Interviewer: The target is an Apea-like HEPN domain-containing protein from a Bacteroidota bacterium: MDYNIFIKEWVKRSERKEGEDFIDIGDKFISLWIAFNAWLKSQFGENKYDCDLKNDLISFSPMEDVFNEFKNNNKELDRLRNYKVKNMKFPEDESKKKSYNGSFSLLIEVLYEIRCNLFHGRKDLNSDDQIDKELVELAYKILSPLFKKYLEIYNFNLL

The starting design is a 65-residue minibinder: MTEKQIEIIKHFLEMLKMLYDNFKQALRDSGGIDEASLENLSRIARRIVDSLAAELLEDLRESLQ

How does it sit?

Designer: Two helices lie against the target. Binder M15, M18, L19, I48 and L52 cover a hydrophobic patch around target F6, W10, I30 and I34, while binder F23, A26 and L41 surround target F119. At the edges, binder D29 forms a salt bridge with target R115, and binder R47 with target D24. Every structure and effect here comes from comparing computed models, and none is measured.

Interviewer: What happens with M to W at position 18, R to N at 28, S to A at 51 and L to M at 52?

Designer: The variant comes out far behind in the prediction. W18 reaches target M1, Y3 and A38 but leaves I34, and A51 lacks the hydroxyl that hydrogen-bonded to target R13 and R16. Either loss could matter, though simultaneous mutations can't be judged separately.

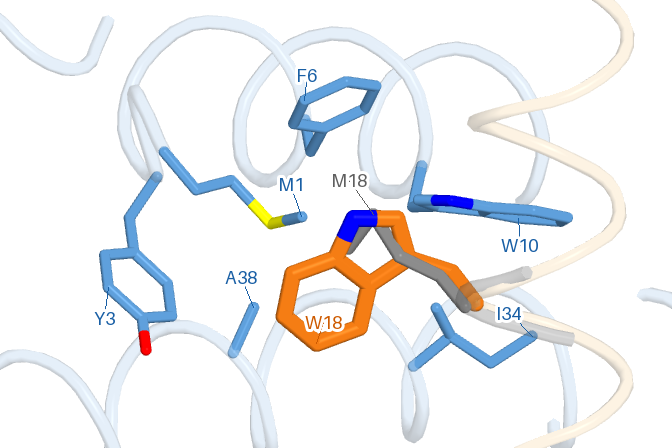
M to W at position 18 near target F6, W10 and I34, with the old side chain gray, the new one orange and target residues blue. These views use one predicted model apiece and draw its polar contacts as dashes; a bond that most other predictions lack is treated as absent in the text.

Interviewer: And L to M at 19, N to L at 22, A to R at 26 and I to V at 44?

Designer: Predicted binding is far worse, with no reliable placement of the binder. Positions 19 and 22 originally rest on target I34, and 26 on F119. A long, charged arginine may fit poorly there, but that is conjecture.

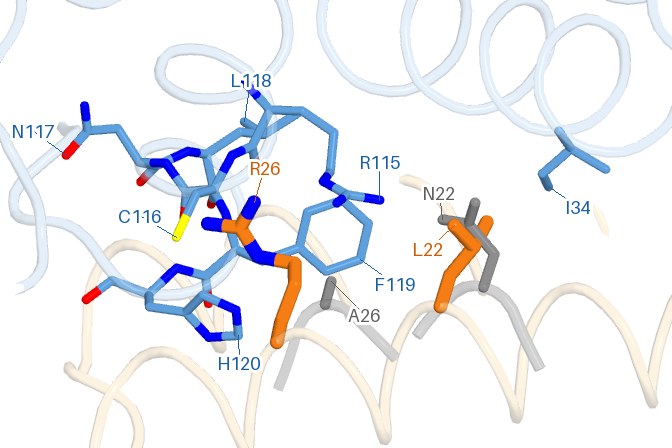
A to R at 26 and N to L at 22, overlaid on the earlier pose near target I34 and F119.

Interviewer: What about S to Y at 30 with I to Q at 48?

Designer: The prediction is essentially level, so the parent sequence, the best so far, stays. Y30 extends from target H120 to M88 and C116. Q48 trades packing against target W10, R13 and I30 for hydrogen bonds to R13 and S31, suggesting this spot tolerates a polar group.

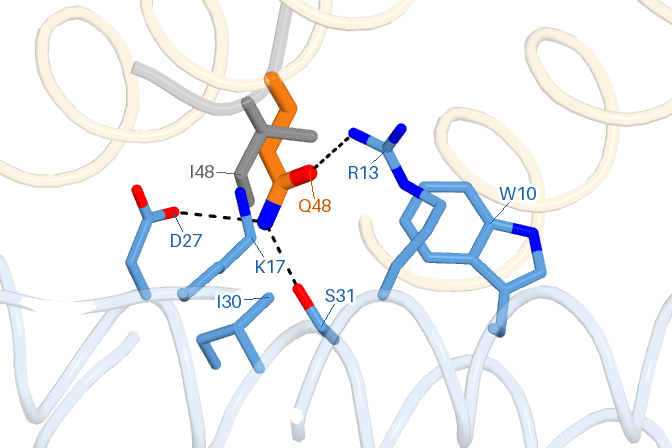
I to Q at 48, with target W10, R13, I30 and S31.

Interviewer: Suppose we take F to A at 23, I to D at 33, I to T at 48 and L to I at 52.

Designer: Again, predicted binding hardly moves. A23 loses target I30 but still meets F119. T48 keeps target W10 and hydrogen-bonds to D27, while I52 adds R13. The binder's large ring at 23 seems dispensable, at least in this combination.

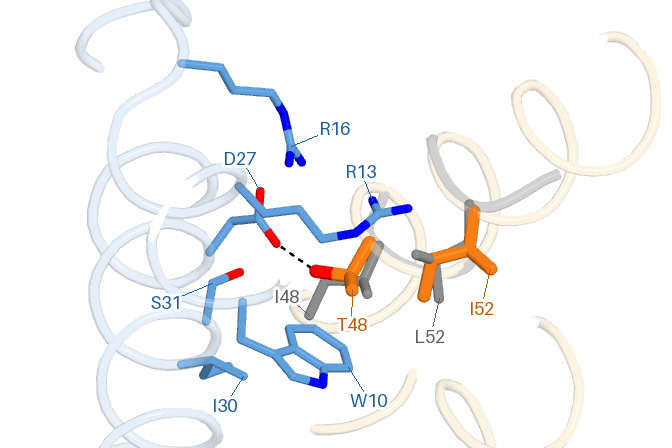
I to T at 48 and L to I at 52, with target W10, R13 and D27.

Interviewer: How do H to R at 11 and D to Q at 29 fare?

Designer: They come out about even in the prediction. R11 only grazes target F6, where histidine sat against it. Neutral Q29 gives up the salt bridge to target R115 but also escapes the like charge of target D50, so those effects may cancel.

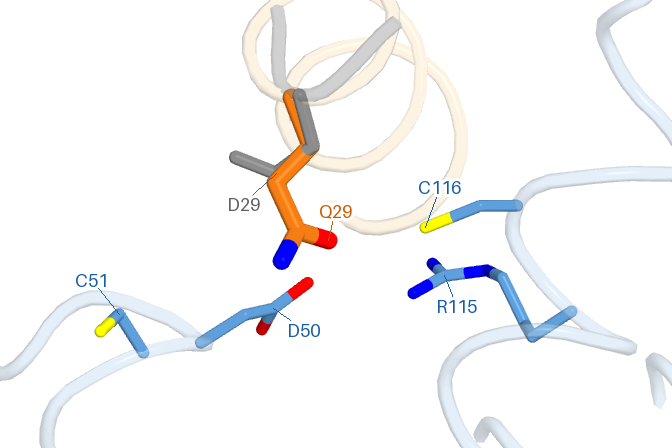
D to Q at 29, with target D50, R115 and C116.

Interviewer: Then H to Y at 11 with R to L at 47?

Designer: That pair is predicted to impair binding. Y11 gains a hydrogen bond to target E9, but L47 keeps only target I23, losing the D24 salt bridge and the D27 contact. A positive side chain probably suits that acidic edge better than leucine.

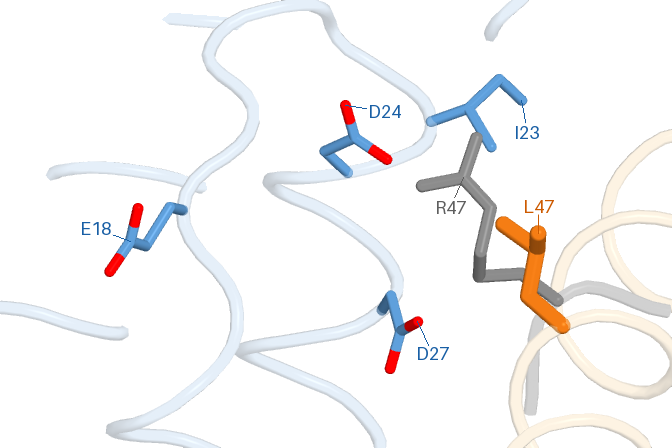
R to L at 47, with target I23, D24 and D27.

Interviewer: What comes of M to F at 18, F to N at 23, Q to Y at 25 and D to Y at 29?

Designer: This variant is predicted to bind far worse, and its position on the target is uncertain. The mutations alter residues facing target W10, F119 and D50 all at once, so I can't single out a cause.

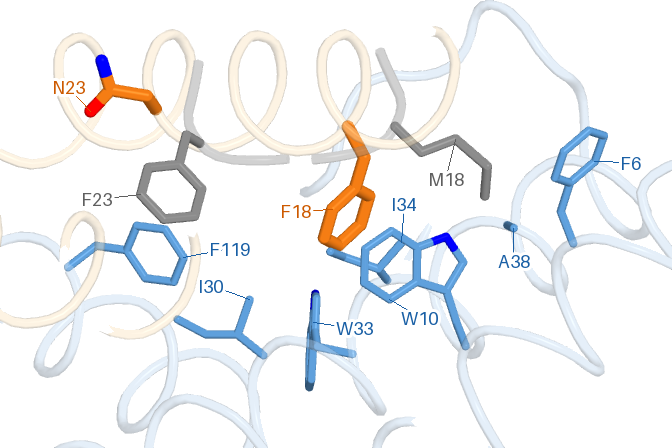
M to F at 18 and F to N at 23, superimposed on the earlier pose near target W10, I30 and F119.

Interviewer: Consider E to R at 14, L to F at 19, Q to A at 25 and R to K at 28.

Designer: The prediction shows no real change. R14 additionally reaches target M1, and F19 spans W10 and I34, while A25 nearly lets go of target D50. There appears to be room for an aromatic ring at 19, without a clear reward.

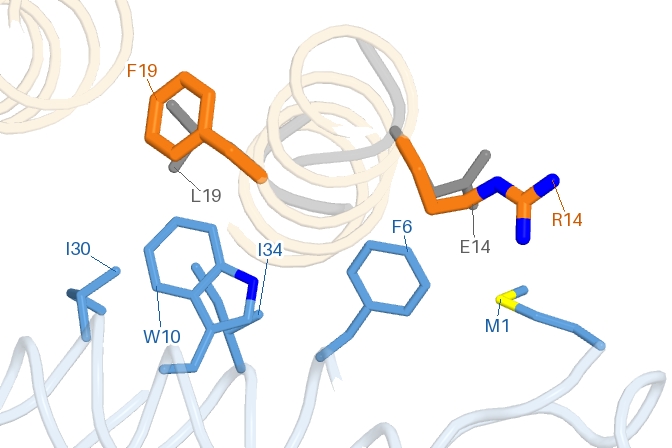
L to F at 19 and E to R at 14, with target M1, F6, W10 and I34.

Interviewer: What do L to N at 27 and D to Y at 34 do?

Designer: They are predicted to impair binding severely, leaving no dependable pose. Binder L27 and D34 only brush target F119 and R122, respectively, so their contacts don't explain it. They may support the binder's own shape near the loop between its helices.

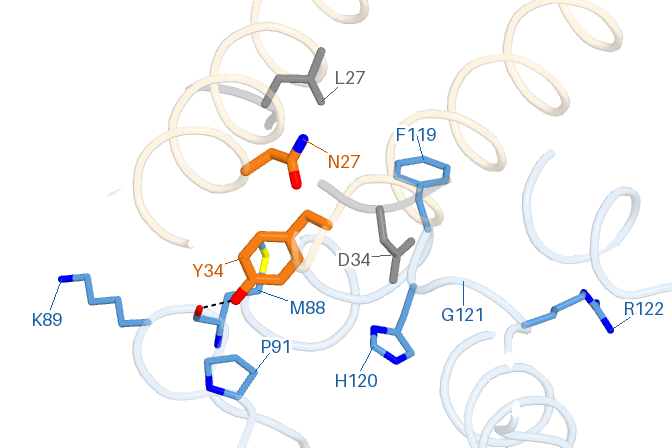
D to Y at 34 and L to N at 27, with target F119, H120 and R122.

Interviewer: And N to R at 40 with E to L at 55?

Designer: These also fall far behind in the prediction, without a trustworthy arrangement. Binder N40 lies lightly against target F22, I23 and K123, and arginine could crowd that space. Leucine at 55 removes a charge close to the like-charged target E9, but any benefit is hidden.

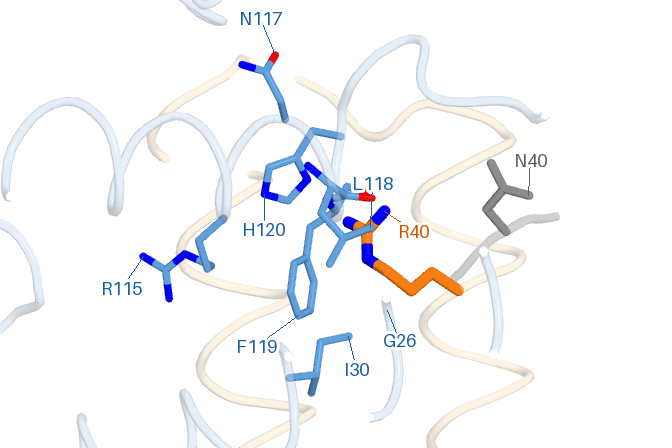
N to R at 40, placed on the earlier pose near target L118, F119 and H120.

Interviewer: How about H to W at 11, E to F at 14, M to L at 18 and L to M at 41?

Designer: Modelled binding is worse. Binder F14 spreads across target M1, Y3 and F6, and M41 still meets F119, but L18 loses W10. Branched leucine may be unable to follow that surface as flexible methionine does.

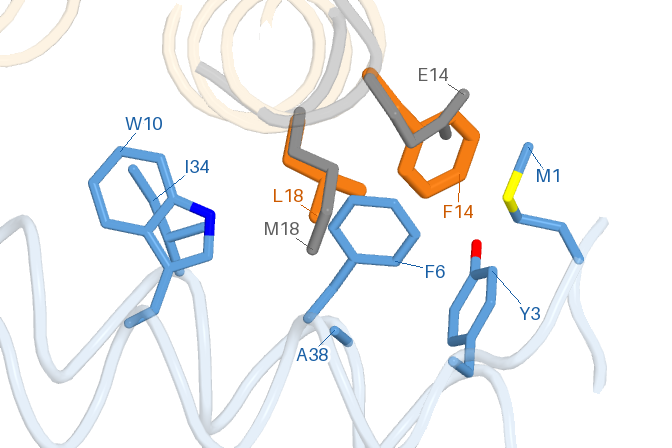
M to L at 18 and E to F at 14, with target M1, Y3, F6 and W10.

Interviewer: What follows from M to I at 18, Q to M at 25, A to S at 26 and L to F at 41?

Designer: The prediction puts it far behind. I18 retains only target F6, losing W10 and I34, and binder L19 slips off I34 too. S26 and F41 still touch target F119, so thinner coverage of the hydrophobic patch is a plausible cause.

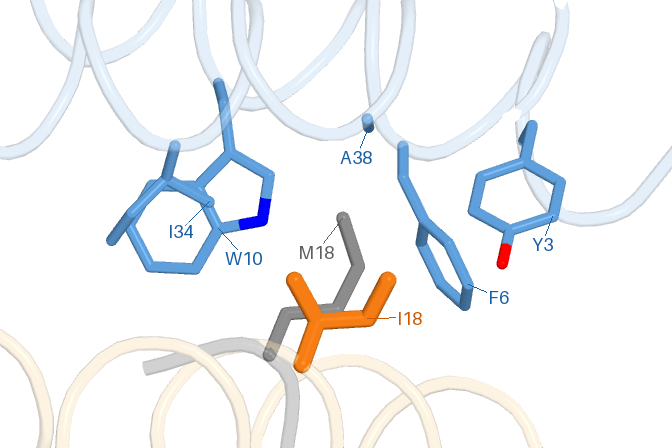
M to I at 18, with target F6, W10 and I34.

Interviewer: What about Q to S at 25 with R to H at 28?

Designer: This pair is predicted to improve binding and becomes the parent sequence. Small S25 eases away from target D50, while H28 settles against Y49, which arginine only skimmed. Binder L27 now rests on target F119, and binder D29 hydrogen-bonds to Y112. Shorter side chains may let this end of the helix seat better.

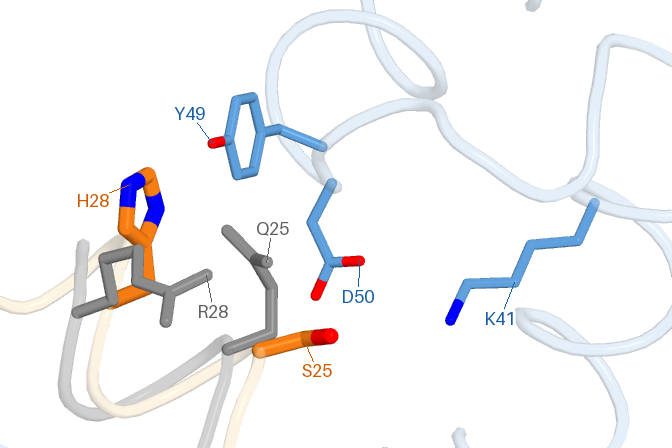
Q to S at 25 and R to H at 28, with target K41, Y49 and D50.

Interviewer: On that parent sequence, what of E to Q at 14, A to F at 26, S to A at 37 and I to L at 44?

Designer: It comes out ahead in the prediction, and all four mutations carry forward. F26 keeps alanine's contacts with target R115 and F119 and adds W33 and L118, apparently filling a largely hydrophobic hollow. L44 exchanges target D27 for F119. A37 loses a hydrogen bond to the target's L118 backbone but gains contact with H120, and Q14 touches what glutamate did.

Binder S25, S30 and N40 also gain hydrogen bonds, to target D50, H120 and the F119 backbone respectively, although the Y49 and Y112 contacts disappear. Closer enclosure of F119 is a likely reason for the gain, but no mutation is tested alone.

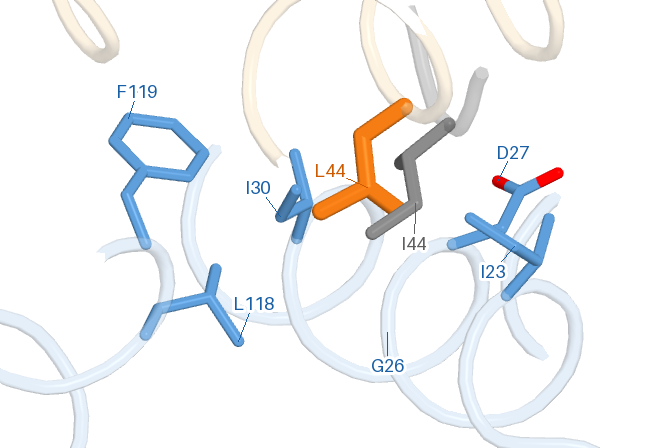
I to L at 44, with target I23, G26, I30 and F119.

Interviewer: How do H to F at 11 and L to E at 41 compare with that?

Designer: They are predicted to bind far worse. F11 adds target M1, but E41 scarcely reaches F119, where a carboxylate is a poor substitute for leucine. Binder M18 also loses target I34, and binder F23 loses I30.

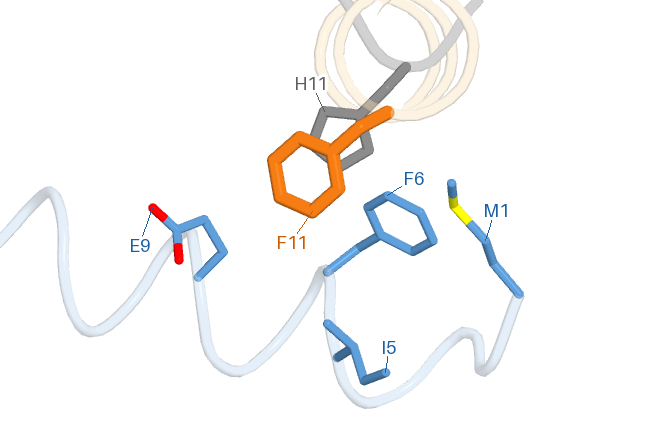
H to F at 11, with target M1, F6 and E9.

Interviewer: And Q to V at 14 with M to I at 18?

Designer: The variant trails in the prediction, and its pose shifts. V14 loses target M1, and I18 swaps I34 for Y3. Binder L19, F23 and F26 come off target I34, I30 and W33, respectively. Methionine's reach may help hold the helix in register.

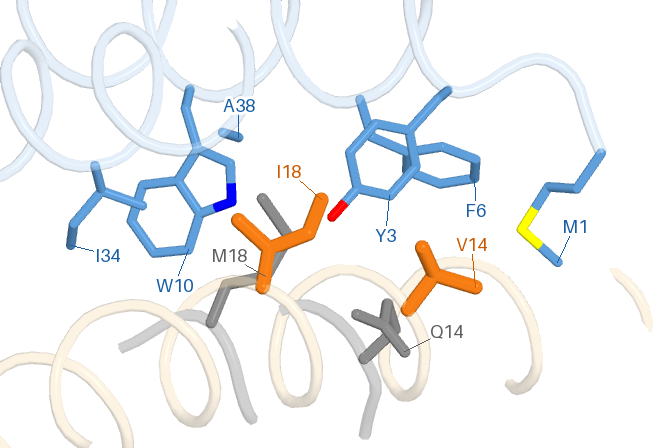
M to I at 18 and Q to V at 14, with target Y3, F6, W10 and I34.

Interviewer: What happens with L to F at 41 and E to Q at 55?

Designer: Together they are predicted to impair binding. F41 still contacts target F119, but binder S30 and the G32 backbone lose their hydrogen bonds to H120, perhaps displaced by the larger ring. Q55 also forfeits the salt bridge that E55 makes with target R16 in this parent sequence.

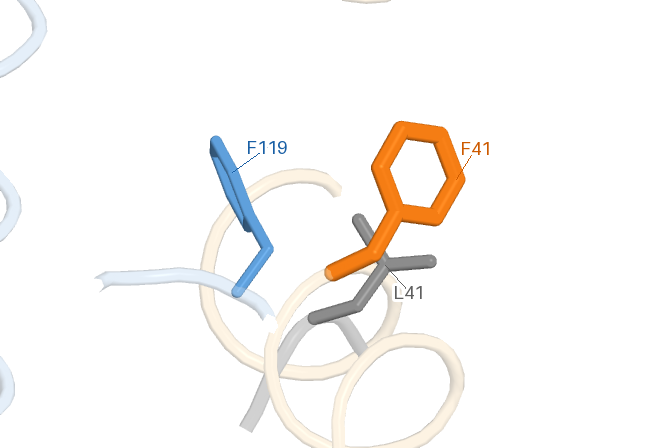
L to F at 41, with target F119.

Interviewer: Which design is best overall?

Designer: The one carrying E to Q at 14, Q to S at 25, A to F at 26, R to H at 28, S to A at 37 and I to L at 44. It is predicted to bind far better than the start, with a confidently modelled interface.

Its sequence is: MTEKQIEIIKHFLQMLKMLYDNFKSFLHDSGGIDEAALENLSRLARRIVDSLAAELLEDLRESLQ

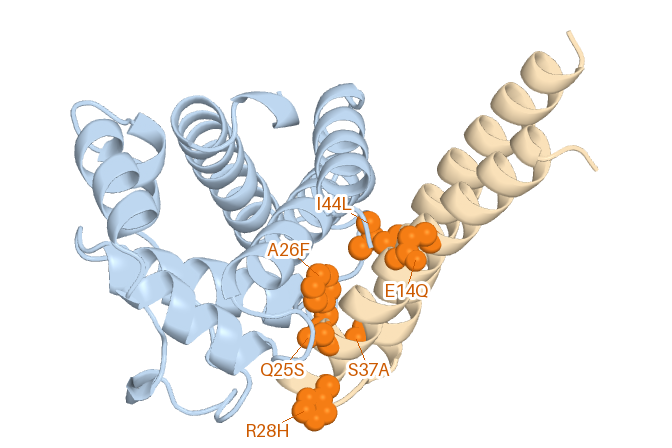
The final complex, target pale blue and binder pale orange, with side chains that differ from the start as orange spheres.

Interviewer: So what does this target want from a binder?

Designer: The predictions favor hydrophobic coverage of two areas. Target F119 is enclosed by the binder's aromatic F26, leucines at 27, 41 and 44, and small A37. The patch around target F6, W10 and I34 takes binder M15, M18 and L19. Around these, the best design uses small polar residues at 25, 30, 40 and 51 for hydrogen bonds, R47 against target D24 and D27, and E55 against target R16. Binder positions 23, 29 and 48 show some tolerance.

Avoid replacing M18 or L41, putting a large aromatic at 11, or removing the charge at 47 or 55. Every round that does so comes out behind in the prediction, though always with other mutations alongside.